The surface that the binder covers is a patch of loops and helices, rich in charged side chains, on SixA, a putative phosphohistidine phosphatase from Elusimicrobium minutum. The binder is a nanobody, which reaches this patch with its three variable loops (CDR1, CDR2 and CDR3) and part of its framework. Nothing here is measured: every structure and every effect on binding is a prediction.

Target sequence: MIYNLNMTSIIFMRHSYALDALESGAKTDAGRVLSTKGITAAEQASKALELRGVKPVKILSSTLKRAIQTAEITSKHFNVPVKQNIELNGGLPTTKYWQFIKENSVENKTIIVISHNPDISVLISALANEHISLAPAEFAVISFEENFSKAILEPIVKEDLNDVR

Starting nanobody: QVQLQESGGGLVQAGGSLRLSCAASGTFLSPYRMGWYRQAPGKERELVASIASDGSTNYADSVKGRFTISRDNAKNTVYLQMNSLKPEDTAVYYCAVSRRIGEWSDVYDIYWGQGTQVTVSS

Residues are numbered sequentially along each chain, without an antibody numbering scheme. Each round mutates the best design so far and is judged against it. Mutations carry forward only where stated.

Round 1. Are arginine 33 to leucine (CDR1) and serine 50 to glycine (CDR2) together expected to weaken or strengthen binding?

Prediction: They weaken it greatly. Binder Arg33 lies against target Asp20, Leu22 and Glu23, forming a salt bridge with Glu23, while binder Ser50 touches Leu22 and hydrogen-bonds to its backbone. The variant has no reliable placement on the target. Neither replacement has a polar side chain, a plausible cause, though their effects cannot be separated.

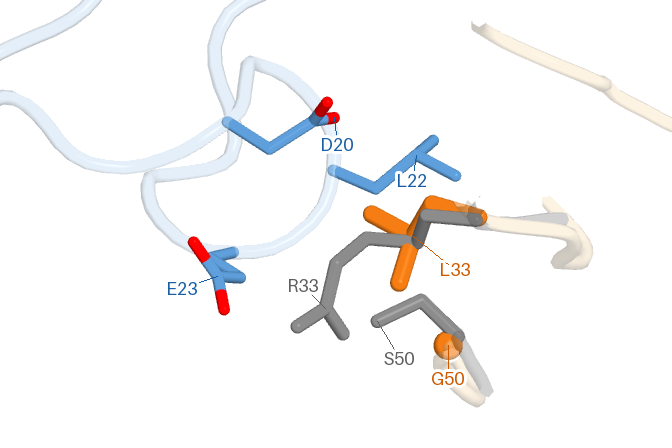
Arginine 33 to leucine and serine 50 to glycine near target Asp20, Leu22 and Glu23, with old side chains gray, new ones orange and target residues blue. Here and below, any dashes link polar atoms that lie close in one sampled model; the text counts only contacts that most of the models share.

Round 2. What is the predicted effect on binding of aspartate 106 to histidine, in CDR3?

Prediction: Strongly negative. Binder Asp106 forms a salt bridge with target Arg14 and hydrogen bonds with His15 and Asn117, packs against His116, and uses its backbone to bond with Arg32 and Arg66. With histidine, no dependable complex emerges. This arginine-rich pocket probably needs a compact, negatively charged group.

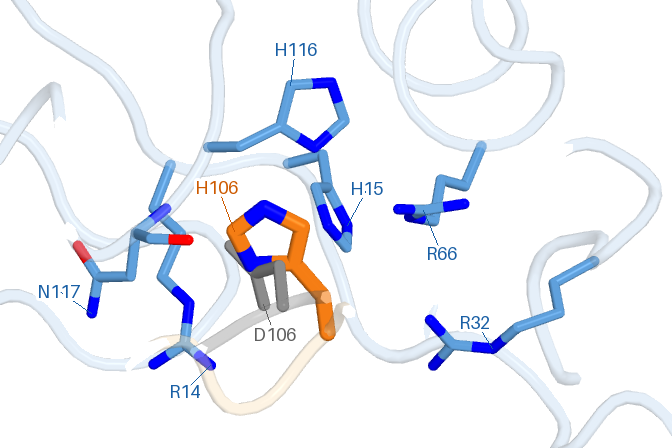
Aspartate 106 to histidine, overlaid on the earlier pose, with target Arg14, His15, Arg32 and Arg66.

Round 3. Is the variant with arginine 100 to phenylalanine and aspartate 106 to serine, both in CDR3, predicted to bind more or less strongly?

Prediction: Far less strongly. Binder Arg100 sits near the like-charged target Arg14, so removing it could ease repulsion, but serine gives up the salt bridge from position 106 to that same residue. How the variant docks is uncertain. Given round 2, losing the aspartate is the likelier cause.

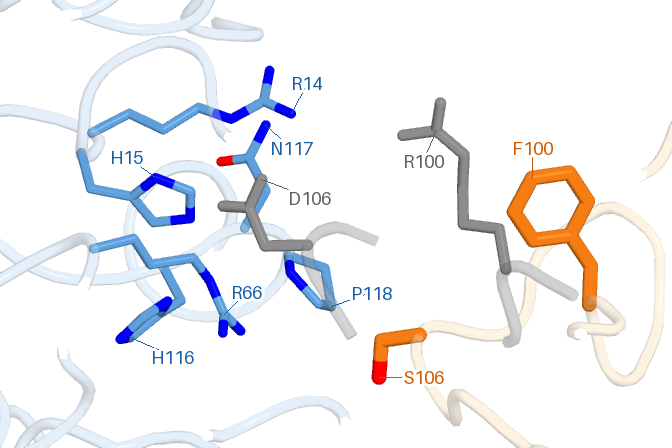
Aspartate 106 to serine and arginine 100 to phenylalanine, overlaid on the earlier pose, with target Arg14, His15 and Arg66.

Round 4. Can tryptophan 104 to asparagine, in CDR3, be regarded as beneficial for modelled binding?

Prediction: No, it makes little difference. Binder Trp104 rests on target Pro118, Ser121 and Ser133, whereas asparagine makes a hydrogen bond to Ser133. The exchange of packing for a polar contact seems about even, suggesting that the large ring is dispensable. Trp104 stays.

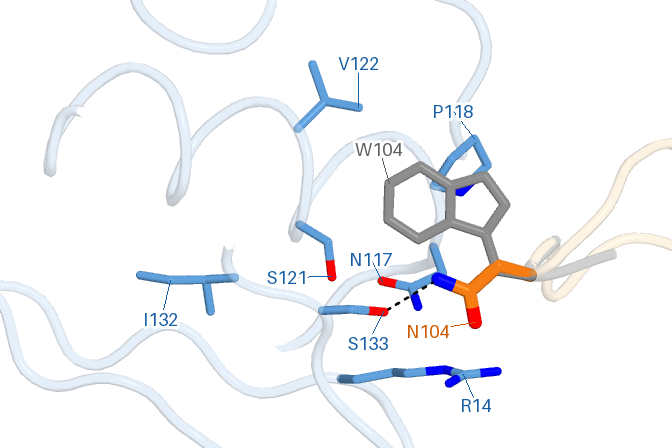
Tryptophan 104 to asparagine, with target Pro118, Ser121 and Ser133.

Round 5. Does tyrosine 108 to histidine, in CDR3, weaken or strengthen predicted binding?

Prediction: It strengthens it. Both residues pack against target Arg32 and hydrogen-bond through their backbone to target Asp29, so the contacts do not explain the gain. A smaller polar ring may simply fit these charged surroundings better. His108 joins the best design so far.

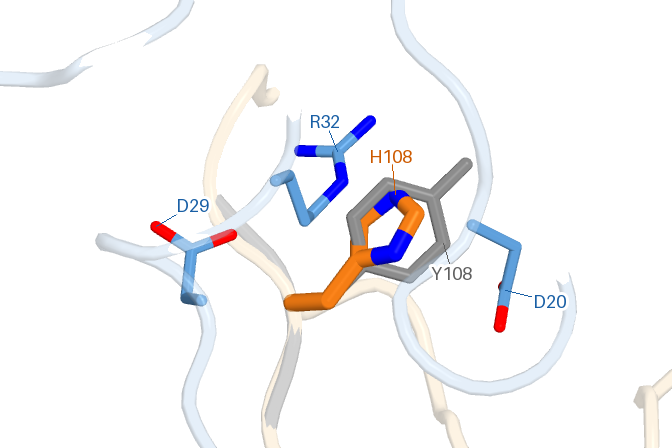
Tyrosine 108 to histidine, with target Asp20, Asp29 and Arg32.

Round 6. What is the expected effect on binding of glycine 35 to glutamine (CDR1) with serine 105 to histidine (CDR3)?

Prediction: Strongly negative. Binder Gly35 only grazes target Leu22, and binder Ser105 just brushes target Asn117 and Pro118. The variant finds no convincing position on the target. Both mutations add bulk, so crowding at either site is possible: a residue with little contact may still have little room.

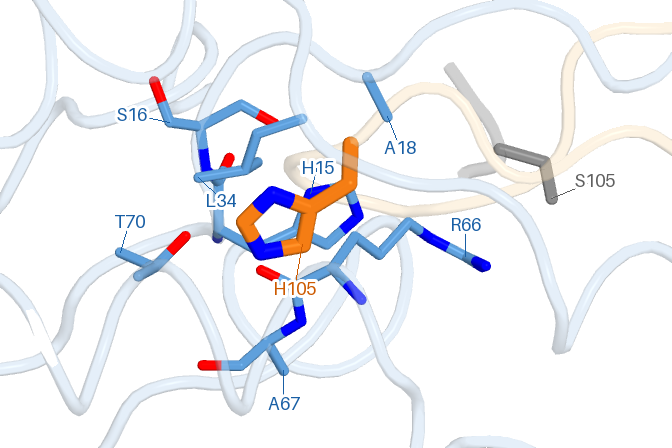
Serine 105 to histidine, overlaid on the earlier pose, with target His15, Ser16 and Arg66.

Round 7. Is the variant with alanine 96 to aspartate and tryptophan 104 to lysine, both in CDR3, predicted to strengthen or weaken binding?

Prediction: It weakens it severely. Binder Ala96 lightly touches target Leu22, and Trp104 now only skims target Asn117, Pro118 and Ser133. The new complex cannot be modelled with confidence. An acid beside the hydrophobic Leu22 could be costly, as could a positive charge near target Arg14.

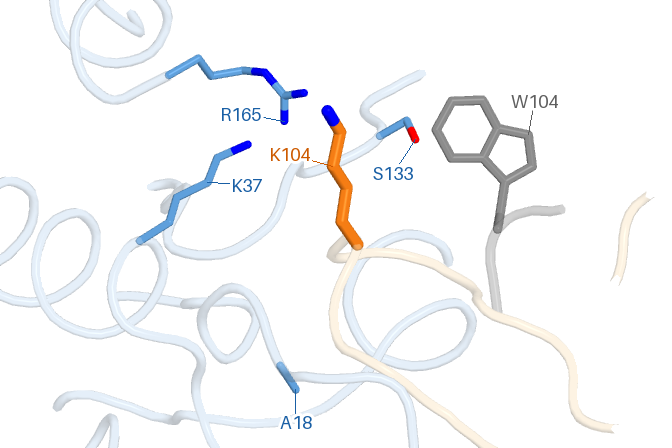
Tryptophan 104 to lysine, overlaid on the earlier pose, with target Ala18, Lys37, Ser133 and Arg165.

Round 8. Can valine 107 to tyrosine, in CDR3, be expected to benefit binding?

Prediction: Yes, it is beneficial. Valine makes only glancing contact with target Asp29 and Arg66. Tyrosine packs against target Leu64, Asn89, His116 and Pro118, and hydrogen-bonds to Asp119 and the backbone of Asn89. Binder His108 also gains contact with target Asp20. The long ring with its polar tip appears to fill space that valine cannot reach, and Tyr107 is carried forward.

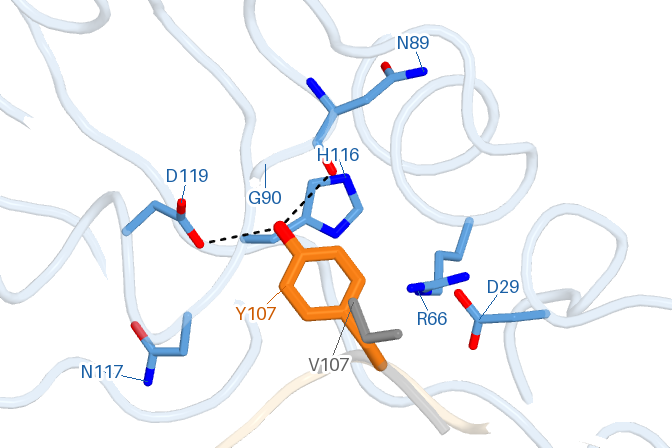
Valine 107 to tyrosine, with target Asn89, His116 and Asp119.

Round 9. Do methionine 34 to leucine (CDR1) and histidine 108 to tryptophan (CDR3) weaken or strengthen computed binding?

Prediction: They weaken it greatly. Position 34 has only marginal contact with target Leu22 either way. Trp108 keeps the contacts with target Asp29 and Arg32 but loses Asp20, which forms a salt bridge with binder Arg33 instead. Binder Ser50 lets go of target Leu22, and binder Tyr37 of target Gly25. The bulkier ring may shift the interface, though Leu34 could also contribute.

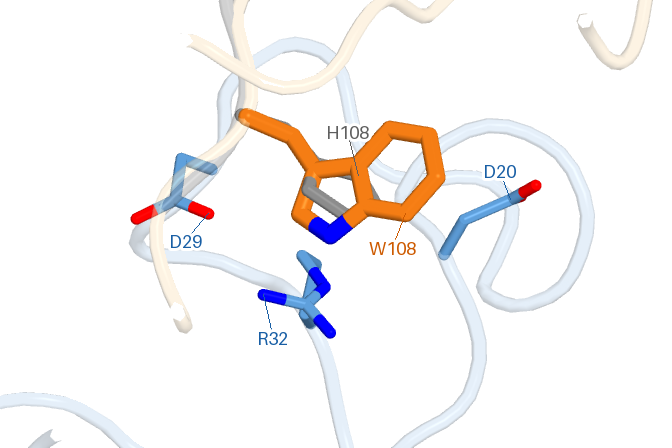
Histidine 108 to tryptophan, with target Asp20, Asp29 and Arg32.

Round 10. What is the predicted effect on binding of serine 50 to asparagine (CDR2) with aspartate 106 to serine (CDR3)?

Prediction: Strongly negative. The pair alters both the binder's hydrogen bond to the backbone of target Leu22 and its salt bridge to target Arg14, and no trustworthy arrangement results. The missing carboxylate could account for this by itself, so little is learned about Asn50.

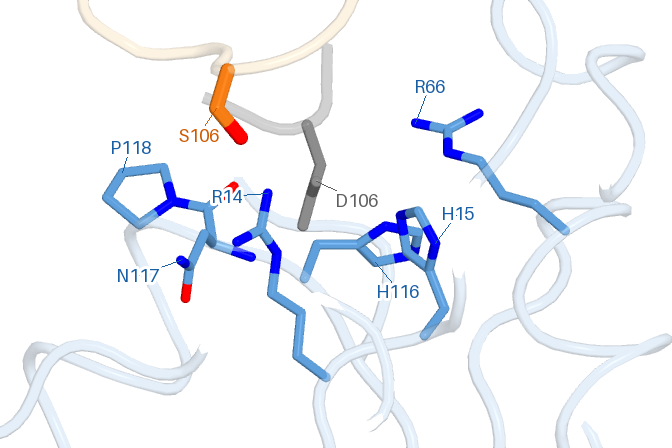
Aspartate 106 to serine, overlaid on the earlier pose, with target Arg14, His15 and Asn117.

Round 11. Is the isoleucine 101 to arginine variant, in CDR3, predicted to strengthen or weaken binding?

Prediction: Neither; it stays about the same. Neither side chain makes lasting contact with the target, which probably explains why so large a chemical change matters so little. Ile101 stays.

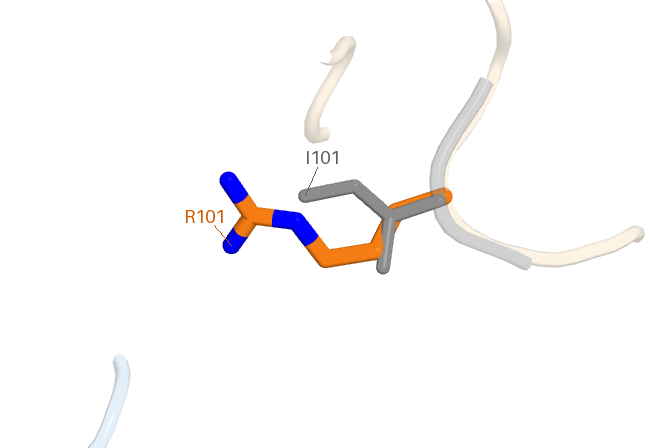
Isoleucine 101 to arginine, with no target residue near enough to draw.

Round 12. Can aspartate 106 to leucine, in CDR3, be regarded as beneficial for modelled binding?

Prediction: No, it is highly detrimental. Leucine resembles aspartate in size and branching but cannot pair with target Arg14 or hydrogen-bond to His15 through its side chain, and the variant has no well-defined docking. Shape alone seems insufficient in this pocket.

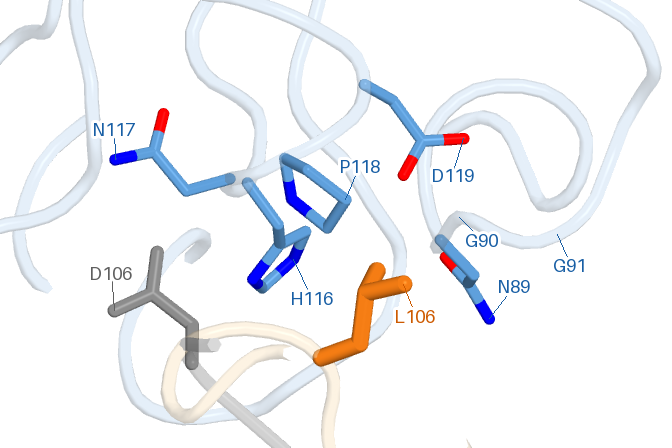
Aspartate 106 to leucine, with target Asn89, His116, Asn117 and Asp119.

Round 13. Do serine 50 to glutamine (CDR2) and tryptophan 104 to threonine (CDR3) weaken or strengthen predicted binding?

Prediction: They weaken it greatly. Binder Ser50 bonds to the backbone of target Leu22, and Trp104 here lies on target Asn117, Pro118 and Ser121. The variant's placement is unresolved. Since position 104 tolerates asparagine, a glutamine too long for the space beside Leu22 is a reasonable suspect, but threonine is not cleared.

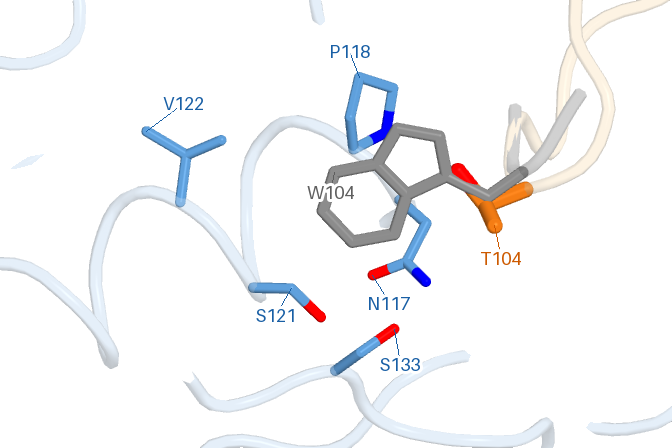
Tryptophan 104 to threonine, with target Asn117, Pro118 and Ser121.

Round 14. What is the expected effect on binding of isoleucine 110 to valine, in CDR3?

Prediction: Negative. Both side chains pack against target Ala21 and Thr28, but the nearby framework shifts. Binder Glu44 loses its salt bridge to target Lys27, which now lies near the like-charged binder Arg45. Binder Leu47 leaves target Gly25, and binder Tyr37 switches its hydrogen bond from the backbone of target Ala26 to that of Leu22. Although His108 gains a hydrogen bond to target Arg32, isoleucine's extra carbon seems to seat the framework better.

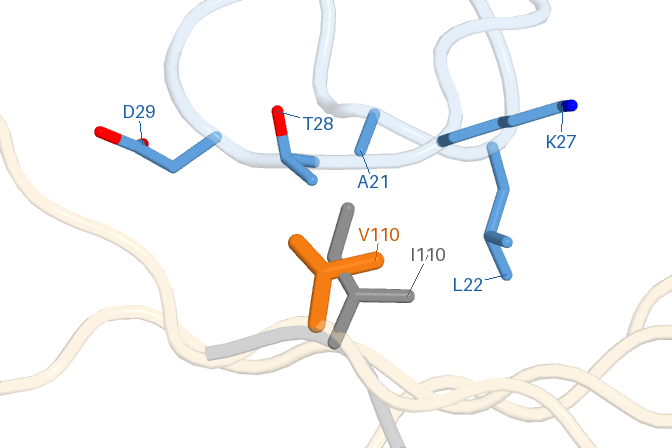
Isoleucine 110 to valine, with target Ala21, Lys27 and Thr28.

Round 15. Is the variant with proline 31 to serine (CDR1) and tryptophan 104 to aspartate (CDR3) predicted to strengthen or weaken binding?

Prediction: It strengthens it. Position 31 has no persistent target contact before or after. Asp104 trades tryptophan's packing for a salt bridge with target Arg14 and hydrogen bonds to Asn117 and Ser133. Because the similarly sized asparagine brings no gain, negative charge is the likely advantage, though Ser31 is never tested alone. Both mutations are kept.

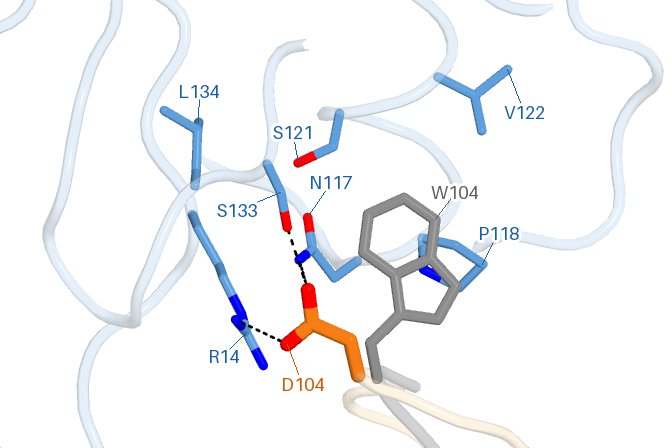
Tryptophan 104 to aspartate, with target Arg14, Asn117 and Ser133.

Round 16. Can arginine 33 to serine with glycine 35 to alanine, both in CDR1, be expected to benefit binding?

Prediction: No, they are highly detrimental. Ala35 packs against target Leu22, but Ser33 hardly reaches it and loses arginine's contacts with Asp20 and Glu23, including the salt bridge. Binder Tyr37 exchanges hydrogen bonds to the backbone of target Ala21 and Ala26 for one to Leu22, and target Lys27 again loses binder Glu44 and nears Arg45. Either the missing arginine or the added methyl group could unsettle this region.

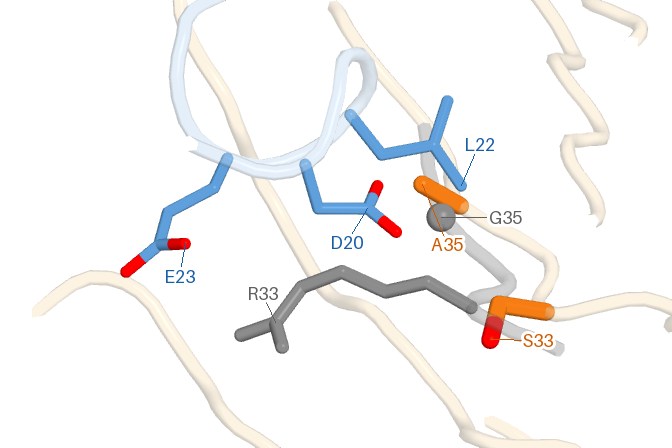
Arginine 33 to serine and glycine 35 to alanine, with target Asp20, Leu22 and Glu23.

The best design overall comes from round 15 and carries Ser31, Asp104, Tyr107 and His108. Its interface is modelled with confidence, and it is predicted to bind far better than the starting nanobody.

Final nanobody: QVQLQESGGGLVQAGGSLRLSCAASGTFLSSYRMGWYRQAPGKERELVASIASDGSTNYADSVKGRFTISRDNAKNTVYLQMNSLKPEDTAVYYCAVSRRIGEDSDYHDIYWGQGTQVTVSS

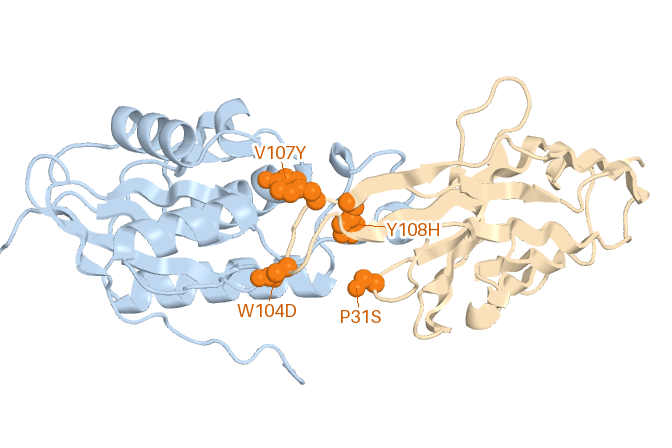
The final complex, with the target pale blue, the binder pale orange and side chains that differ from the start as orange spheres.

The predictions favor a binder that brings negative charge to target Arg14. Asp106 has the clearest support, since every replacement tried fares far worse, and Asp104 appears to add a second partner. Beside them, the models favor tyrosine at 107, reaching target Asn89 and Asp119, and a compact polar histidine at 108, against target Asp20 and Arg32.

Around target Leu22, they favor keeping Arg33 paired with target Glu23, small residues at 35, 50 and 96, and a full-sized isoleucine at 110, with framework Tyr37, Glu44 and Leu47 holding the target loop from Gly25 to Lys27. The evidence for positions 33, 35, 50 and 96 is less certain because it comes only from paired mutations.

The predictions argue against removing the acid at 106 or shortening the side chain at 110 and, more tentatively, against bulk or an acid beside target Leu22, a larger residue at 105, tryptophan at 108 and positive charge at 104.